# A nanobody against a DUF721 domain-containing protein

The target is a DUF721 domain-containing protein from Bacteroidota.

Target sequence: MRRNKTITLGEALSDLIREYRLGPGLKEATVIGIWESIAGKVITARTKKTYLKDGVLHIYLTSSVVRNELMMLRESLKAQINSRAGEEVIREIMLH

Starting nanobody, numbered sequentially along the chain: QVQLQESGGGLVQAGGSLRLSCAASGRTDNVYKMGWFRQAPGTEREFVAAIYVDLGISYYADSVKGRFTISIDKAKNTVYLQMNSLKPEDTAVYYCAARVLLASGDAKDYWGQGTQVTVSS

All structures and binding effects here are computed, not measured.

## Around target Val42, Arg46 and Glu69

Round 1. Binder Asn30, in CDR1, only grazes target Val42. Does p.Asn30Trp make a better binder than the starting design?

Prediction: Yes, and it becomes the running best. Trp30 rests on target Val42 and Ala45, where its broad ring probably buries more nonpolar surface. Binder Asp29 also gains a salt bridge to target Lys41.

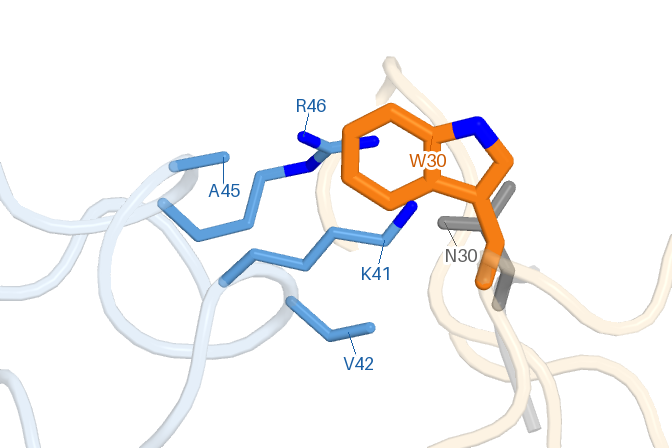
Mutation p.Asn30Trp near target Lys41, Val42, Ala45 and Arg46, with the old side chain gray, the new one orange and target residues blue. In every panel, a dashed line is a polar contact in that particular model; a bond that most other predictions lack is treated as absent in the text.

Round 2. Binder Tyr52, in CDR2, lies against target Glu69 and Leu73 and hydrogen-bonds to Glu69. What does p.Tyr52Gly do to affinity?

Prediction: It reduces it greatly, and no reliable complex emerges. Glycine presumably leaves a hole where both ring and hydroxyl were.

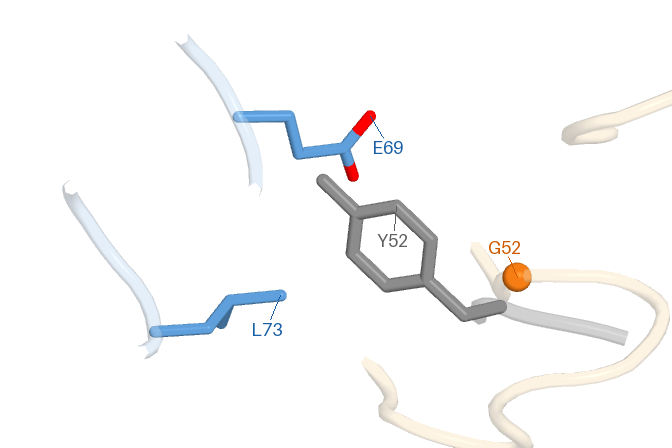
Mutation p.Tyr52Gly with target Glu69 and Leu73.

Round 3. Binder Ala103, in CDR3, just brushes target Arg46. What is the binding outcome of p.Ala103Ser?

Prediction: No meaningful shift, so alanine stays. Serine is equally peripheral, and its hydroxyl apparently finds no useful partner.

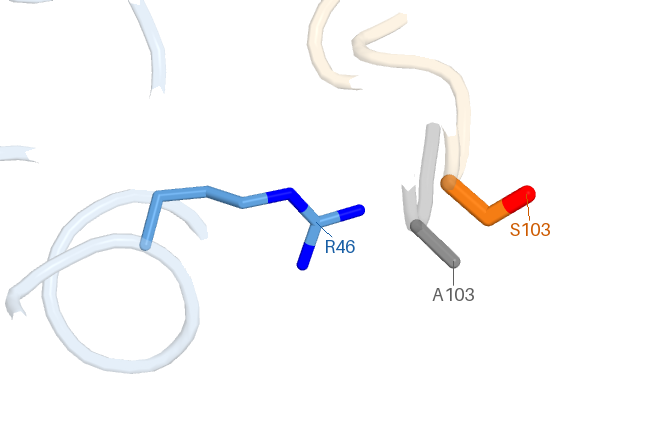
Mutation p.Ala103Ser beside target Arg46.

Round 4. The backbone of binder Gly105, in CDR3, hydrogen-bonds to target Ser63. What is the expected effect of p.Gly105Asp?

Prediction: It should enhance binding, and it joins Trp30 in the running best. Asp105 leans on Ser63 and forms a salt bridge with target Arg46, which likely outweighs the lost backbone bond.

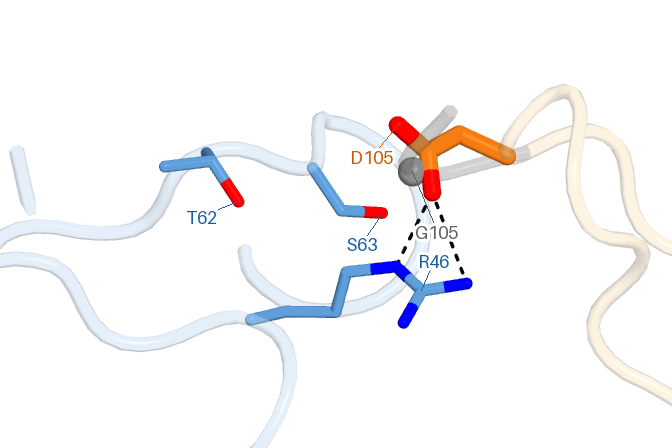
Mutation p.Gly105Asp with target Arg46, Thr62 and Ser63.

Round 5. Binder Trp30 now covers target Lys41, Val42 and Ala45. Is binding worse or better with p.Trp30Ser?

Prediction: Worse, so tryptophan stays. Serine hardly reaches Val42, and seems to give up the ring's packing without adding anything in return.

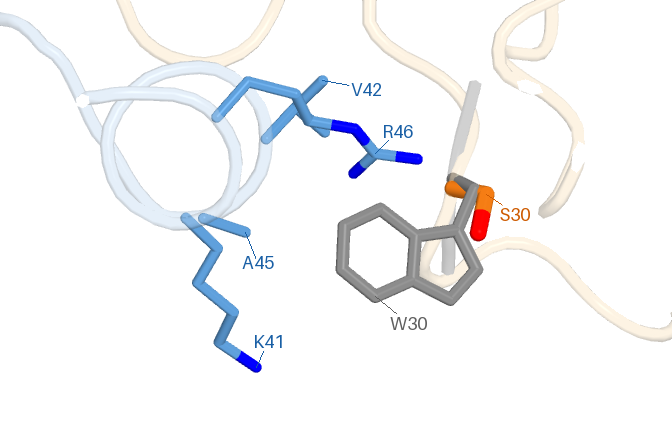
Mutation p.Trp30Ser with target Lys41, Val42, Ala45 and Arg46.

## Along the three binding loops

Round 6. Binder Ile57, in CDR2, sits against target Leu73, Ser76, Leu77 and Gln80. Does p.Ile57Ser improve on the running best?

Prediction: No, it is a far poorer binder, without a dependable pose. A small polar side chain is probably inadequate cover for the two helical leucines.

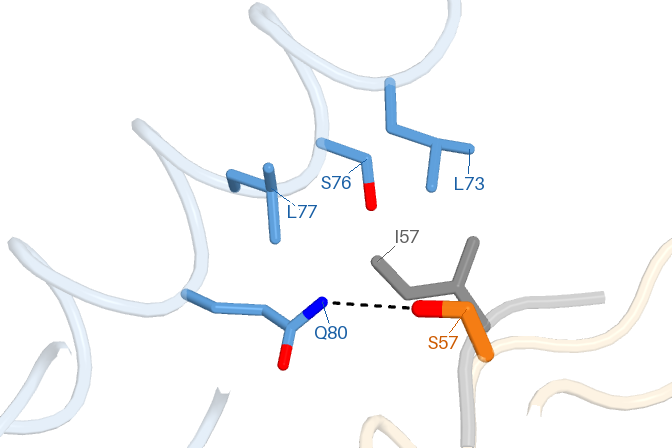
Mutation p.Ile57Ser with target Leu73, Ser76, Leu77 and Gln80.

Round 7. Binder Leu102, in CDR3, makes a backbone hydrogen bond to target Arg46. What does p.Leu102Thr do to affinity?

Prediction: It reduces it, and leucine is kept. The bond survives, so the contacts offer no explanation; threonine's branching close to the backbone may suit the loop less well.

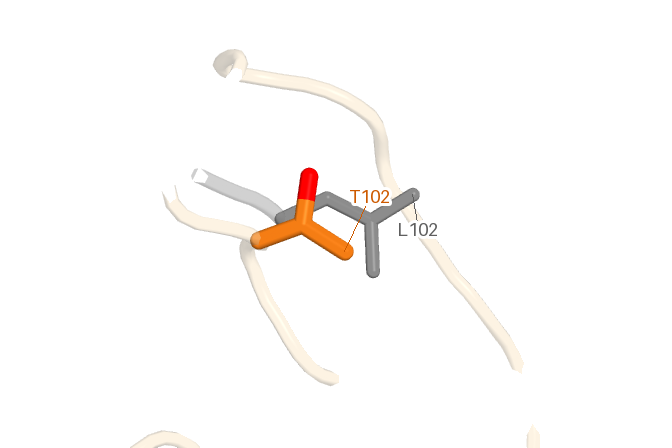
Mutation p.Leu102Thr, with no target residue near enough to draw.

Round 8. In CDR3, binder Arg99 forms a salt bridge with target Glu69, and Ala107 skims target Val65. What is the outcome of p.Arg99His with p.Ala107Glu?

Prediction: A reduction in binding, so neither is adopted. His99 has no lasting target contact, while Glu107 meets Val65 but brings negative charge near Glu69. The lost bridge, the repulsion or both could be responsible.

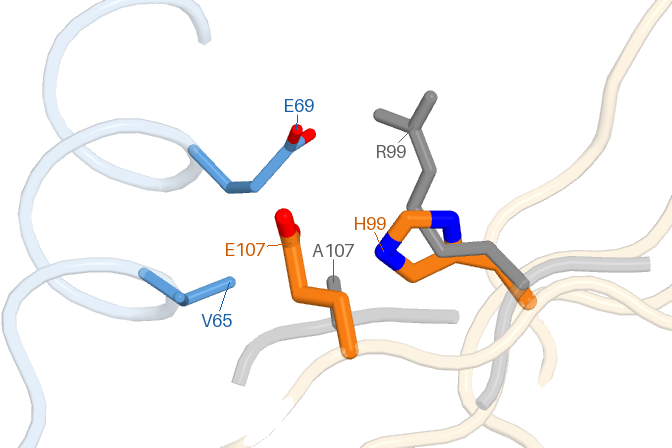
Mutations p.Arg99His and p.Ala107Glu with target Val65 and Glu69.

Round 9. Binder Asp54, in CDR2, touches target Gly40 and hydrogen-bonds to the backbone of Lys41; binder Asp106, in CDR3, has no stable contact. What is expected of p.Asp54Leu with p.Asp106Asn?

Prediction: Binding should diminish sharply, and no convincing pose is found. Leucine's side chain cannot accept the backbone's hydrogen bond, a plausible cause, though neither mutation is tested alone.

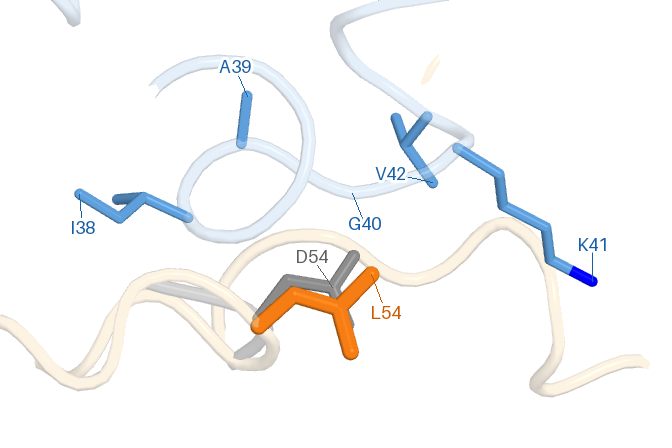
Mutation p.Asp54Leu with target Ile38, Ala39, Gly40, Lys41 and Val42.

Round 10. Binder Asp29, in CDR1, now only grazes target Lys41, while Asp105 pairs with target Arg46 and touches Ser63. Is binding worse or better with p.Asp29Tyr and p.Asp105His?

Prediction: Worse, and both aspartates stay. Tyr29 lies on Lys41, and His105 hydrogen-bonds to target Thr62 and, through a backbone bond, to Ser63. These gains may not repay the removal of two acids near basic target residues.

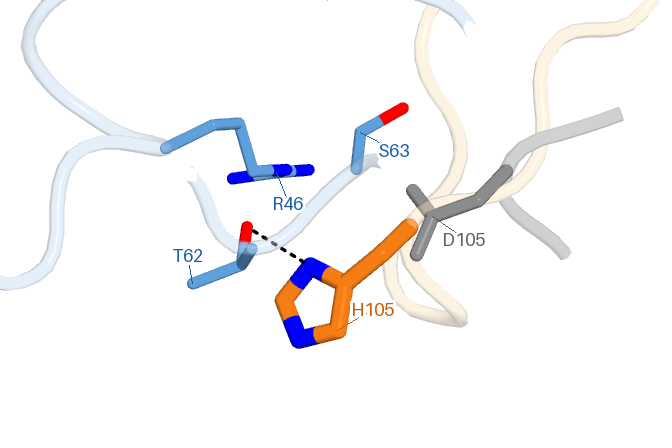
Mutation p.Asp105His with target Arg46, Thr62 and Ser63.

## Target Glu69 and the neighboring hydrophobic patch

Round 11. Binder Tyr52 contacts target Glu69 and Leu73, and binder Leu55, also in CDR2, contacts Ala39, Ile43 and Leu77. Do p.Tyr52Phe and p.Leu55Phe together beat the running best?

Prediction: No, they make a poorer binder. Phe52 keeps the packing but cannot hydrogen-bond to Glu69. Phe55 additionally reaches target Trp35, Ile38 and Leu70, while binder Asp54 loses its bond to target Lys41. The extra packing seemingly fails to offset the missing polar contacts.

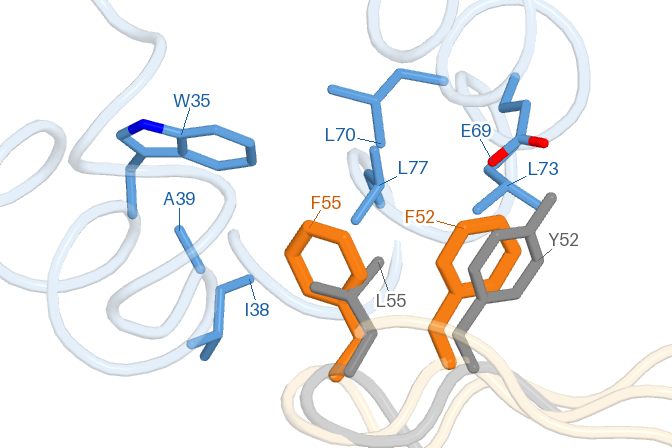
Mutations p.Tyr52Phe and p.Leu55Phe with target Trp35, Ile38, Ala39, Glu69, Leu70, Leu73 and Leu77.

Round 12. Binder Tyr52 still holds target Glu69 and Leu73. What does p.Tyr52Trp do to affinity?

Prediction: It reduces it, so tyrosine remains. Trp52 settles against target Ile43, Leu70 and Leu73 but lets go of Glu69. The site appears to favor a ring that also hydrogen-bonds to that glutamate.

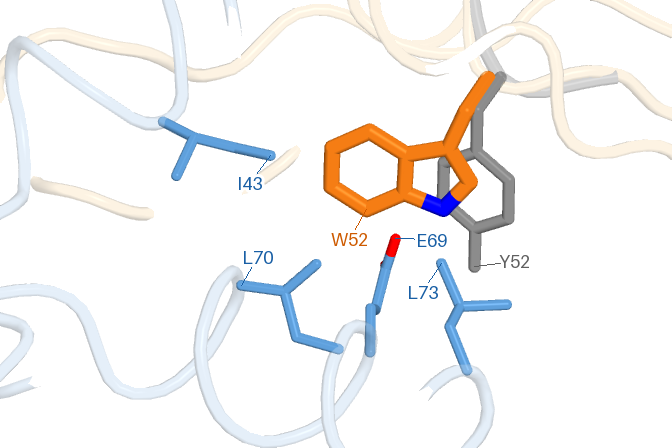
Mutation p.Tyr52Trp with target Ile43, Glu69, Leu70 and Leu73.

Round 13. With binder Tyr52 bonded to target Glu69 and Leu55 on target Ala39, Ile43 and Leu77, what is the outcome of p.Tyr52Asp plus p.Leu55Ala?

Prediction: A large reduction in binding, with no trustworthy pose. Aspartate would likely repel Glu69, and both mutations strip away hydrophobic bulk; their shares cannot be separated.

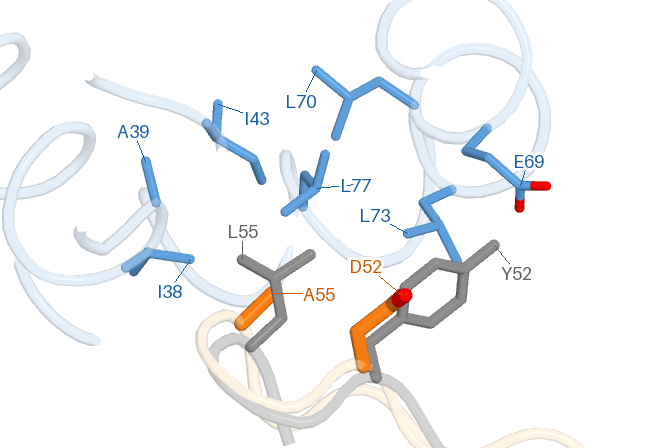
Mutations p.Tyr52Asp and p.Leu55Ala with target Ile38, Ala39, Ile43, Glu69, Leu70, Leu73 and Leu77.

Round 14. Binder Lys33, in CDR1, forms a salt bridge with target Glu69, while Asp106 has no persistent partner. What is expected of p.Lys33Glu with p.Asp106Gln?

Prediction: Binding should diminish greatly, and the pair is dropped. Glu33 puts like charge beside Glu69, and binder Tyr32 loses its hydrogen bond there. Gln106 remains unengaged, making the charge reversal the likelier, though unproven, cause.

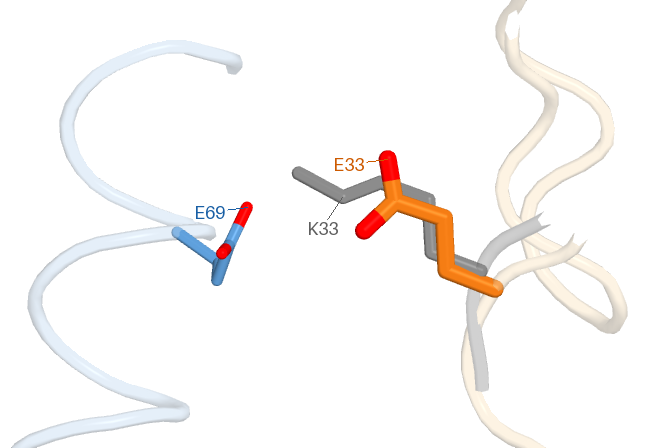
Mutation p.Lys33Glu beside target Glu69.

## CDR1 and its companion loops

Round 15. Binder Tyr32, in CDR1, rests on target Val42 and Glu69 and hydrogen-bonds to the latter. Is binding worse or better with p.Tyr32Leu?

Prediction: Better, and Leu32 enters the running best. It gives up that bond but adds contact with target Ile43. Binder Lys33 now also packs against Glu69, and Asp54 gains a hydrogen bond to the backbone of target Val42. The smaller side chain may let the loops seat more snugly.

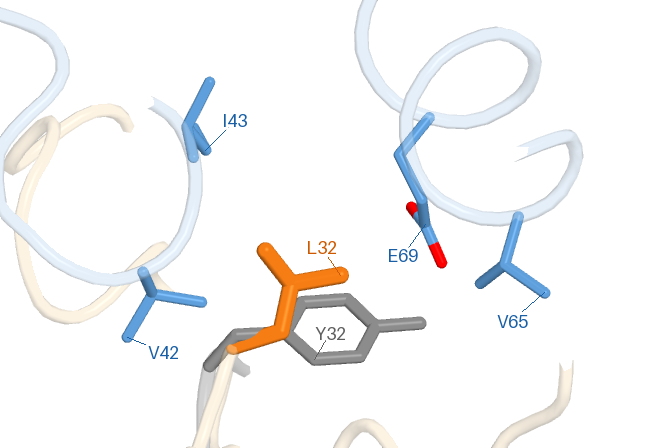
Mutation p.Tyr32Leu with target Val42, Ile43, Val65 and Glu69.

Round 16. Binder Trp30 covers target Lys41, Val42 and Ala45, and Asp106 now brushes target Val65. Do p.Trp30Asp and p.Asp106Gly improve on the running best?

Prediction: Yes, and both are carried forward. Asp30 trades the ring's packing for a salt bridge with target Arg46, while Gly106 stays marginal. Position 30 may profit from either packing or charge pairing, but removing an acid or adding flexibility at 106 could also contribute.

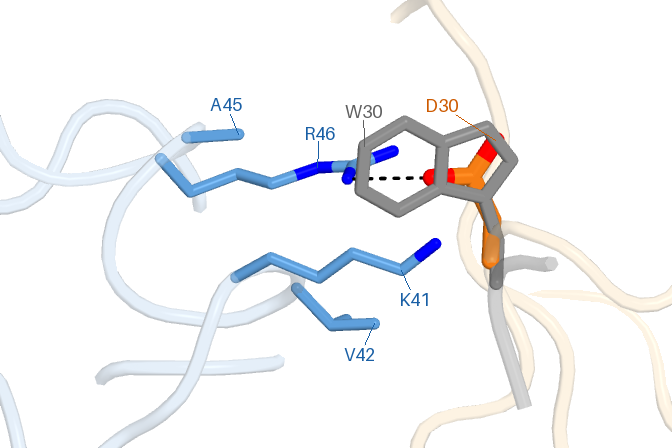
Mutation p.Trp30Asp with target Lys41, Val42, Ala45 and Arg46.

Round 17. Binder Leu32 touches target Ile43 and Glu69, and Leu55 touches Ile38, Ala39 and Ile43. What do p.Leu32Tyr and p.Leu55Phe do to affinity?

Prediction: They reduce it greatly, so both leucines stay. Tyr32 regains its hydrogen bond to Glu69, and Phe55 spreads onto target Trp35, Leu70, Leu73 and Leu77, with a backbone bond to Gln80. However, binder Asp54 loses both its bonds to the target backbone, suggesting that the added bulk displaces CDR2.

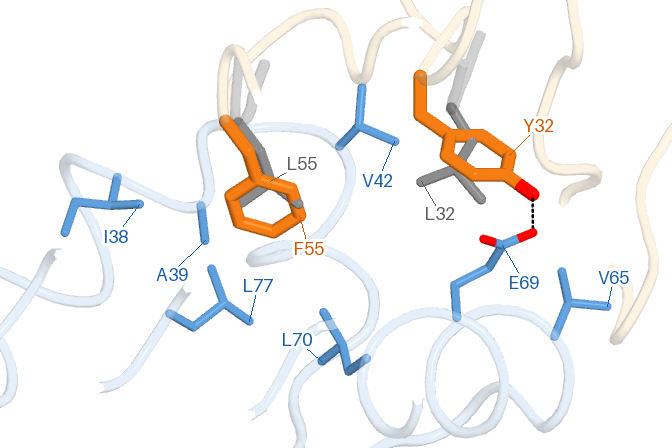
Mutations p.Leu32Tyr and p.Leu55Phe with target Ile38, Ala39, Val42, Val65, Glu69, Leu70 and Leu77.

Round 18. Binder Lys108, in CDR3, makes no sustained target contact. What is the binding outcome of p.Lys108Tyr?

Prediction: A large reduction, and lysine is retained. Tyr108 does not engage the target either, yet the Asp30 salt bridge to target Arg46 and the Asp54 bond to target Val42 disappear. The effect is probably indirect, perhaps through loop shape.

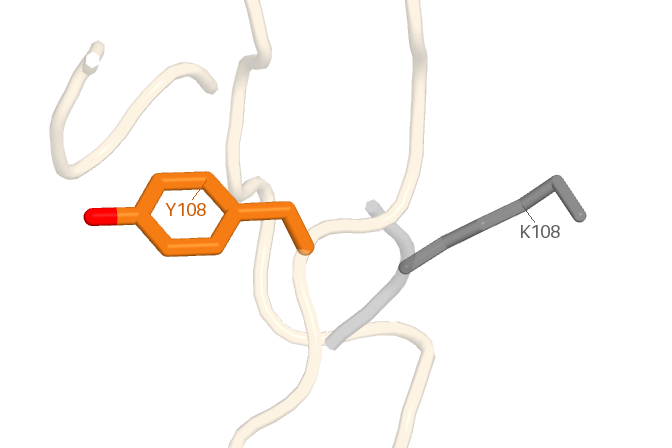
Mutation p.Lys108Tyr, with the old binder laid onto the new pose and no target residue close enough to draw.

## What this target wants from a binder

The best design overall comes from round 16 and carries p.Asn30Asp, p.Tyr32Leu, p.Gly105Asp and p.Asp106Gly. It is predicted to bind far better than the starting nanobody, with a confidently modelled interface.

Final sequence: QVQLQESGGGLVQAGGSLRLSCAASGRTDDVLKMGWFRQAPGTEREFVAAIYVDLGISYYADSVKGRFTISIDKAKNTVYLQMNSLKPEDTAVYYCAARVLLASDGAKDYWGQGTQVTVSS

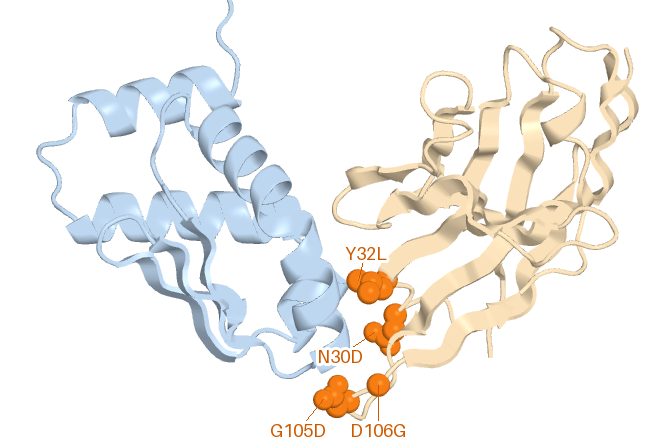
The final complex, with the target pale blue, the binder pale orange and side chains that differ from the start as orange spheres.

The predictions favor surrounding target Glu69 with positive charge from binder Lys33 and Arg99 and a hydrogen bond from Tyr52. They favor aliphatic side chains on the hydrophobic helix faces: binder Leu32 and Leu55 at target Ile43, and Ile57 at Leu73 and Leu77. Binder Leu101, never varied, covers target Val42, Arg46, Val65 and Val66.

Aspartates suit the polar edges. Binder Asp30 pairs with target Arg46, which also bonds to the backbone of Leu102, and Asp54 holds the target backbone at Lys41 and Val42. In the final model, Asp105 hydrogen-bonds to target Ser64 instead of pairing with Arg46.

The predictions argue against acids near target Glu69, small side chains at binder positions 52 and 57, and replacing Leu102 or Lys108 casually. Both pairs containing Phe55 fare worse, a warning against adding bulk at the expense of Asp54's hydrogen bonds.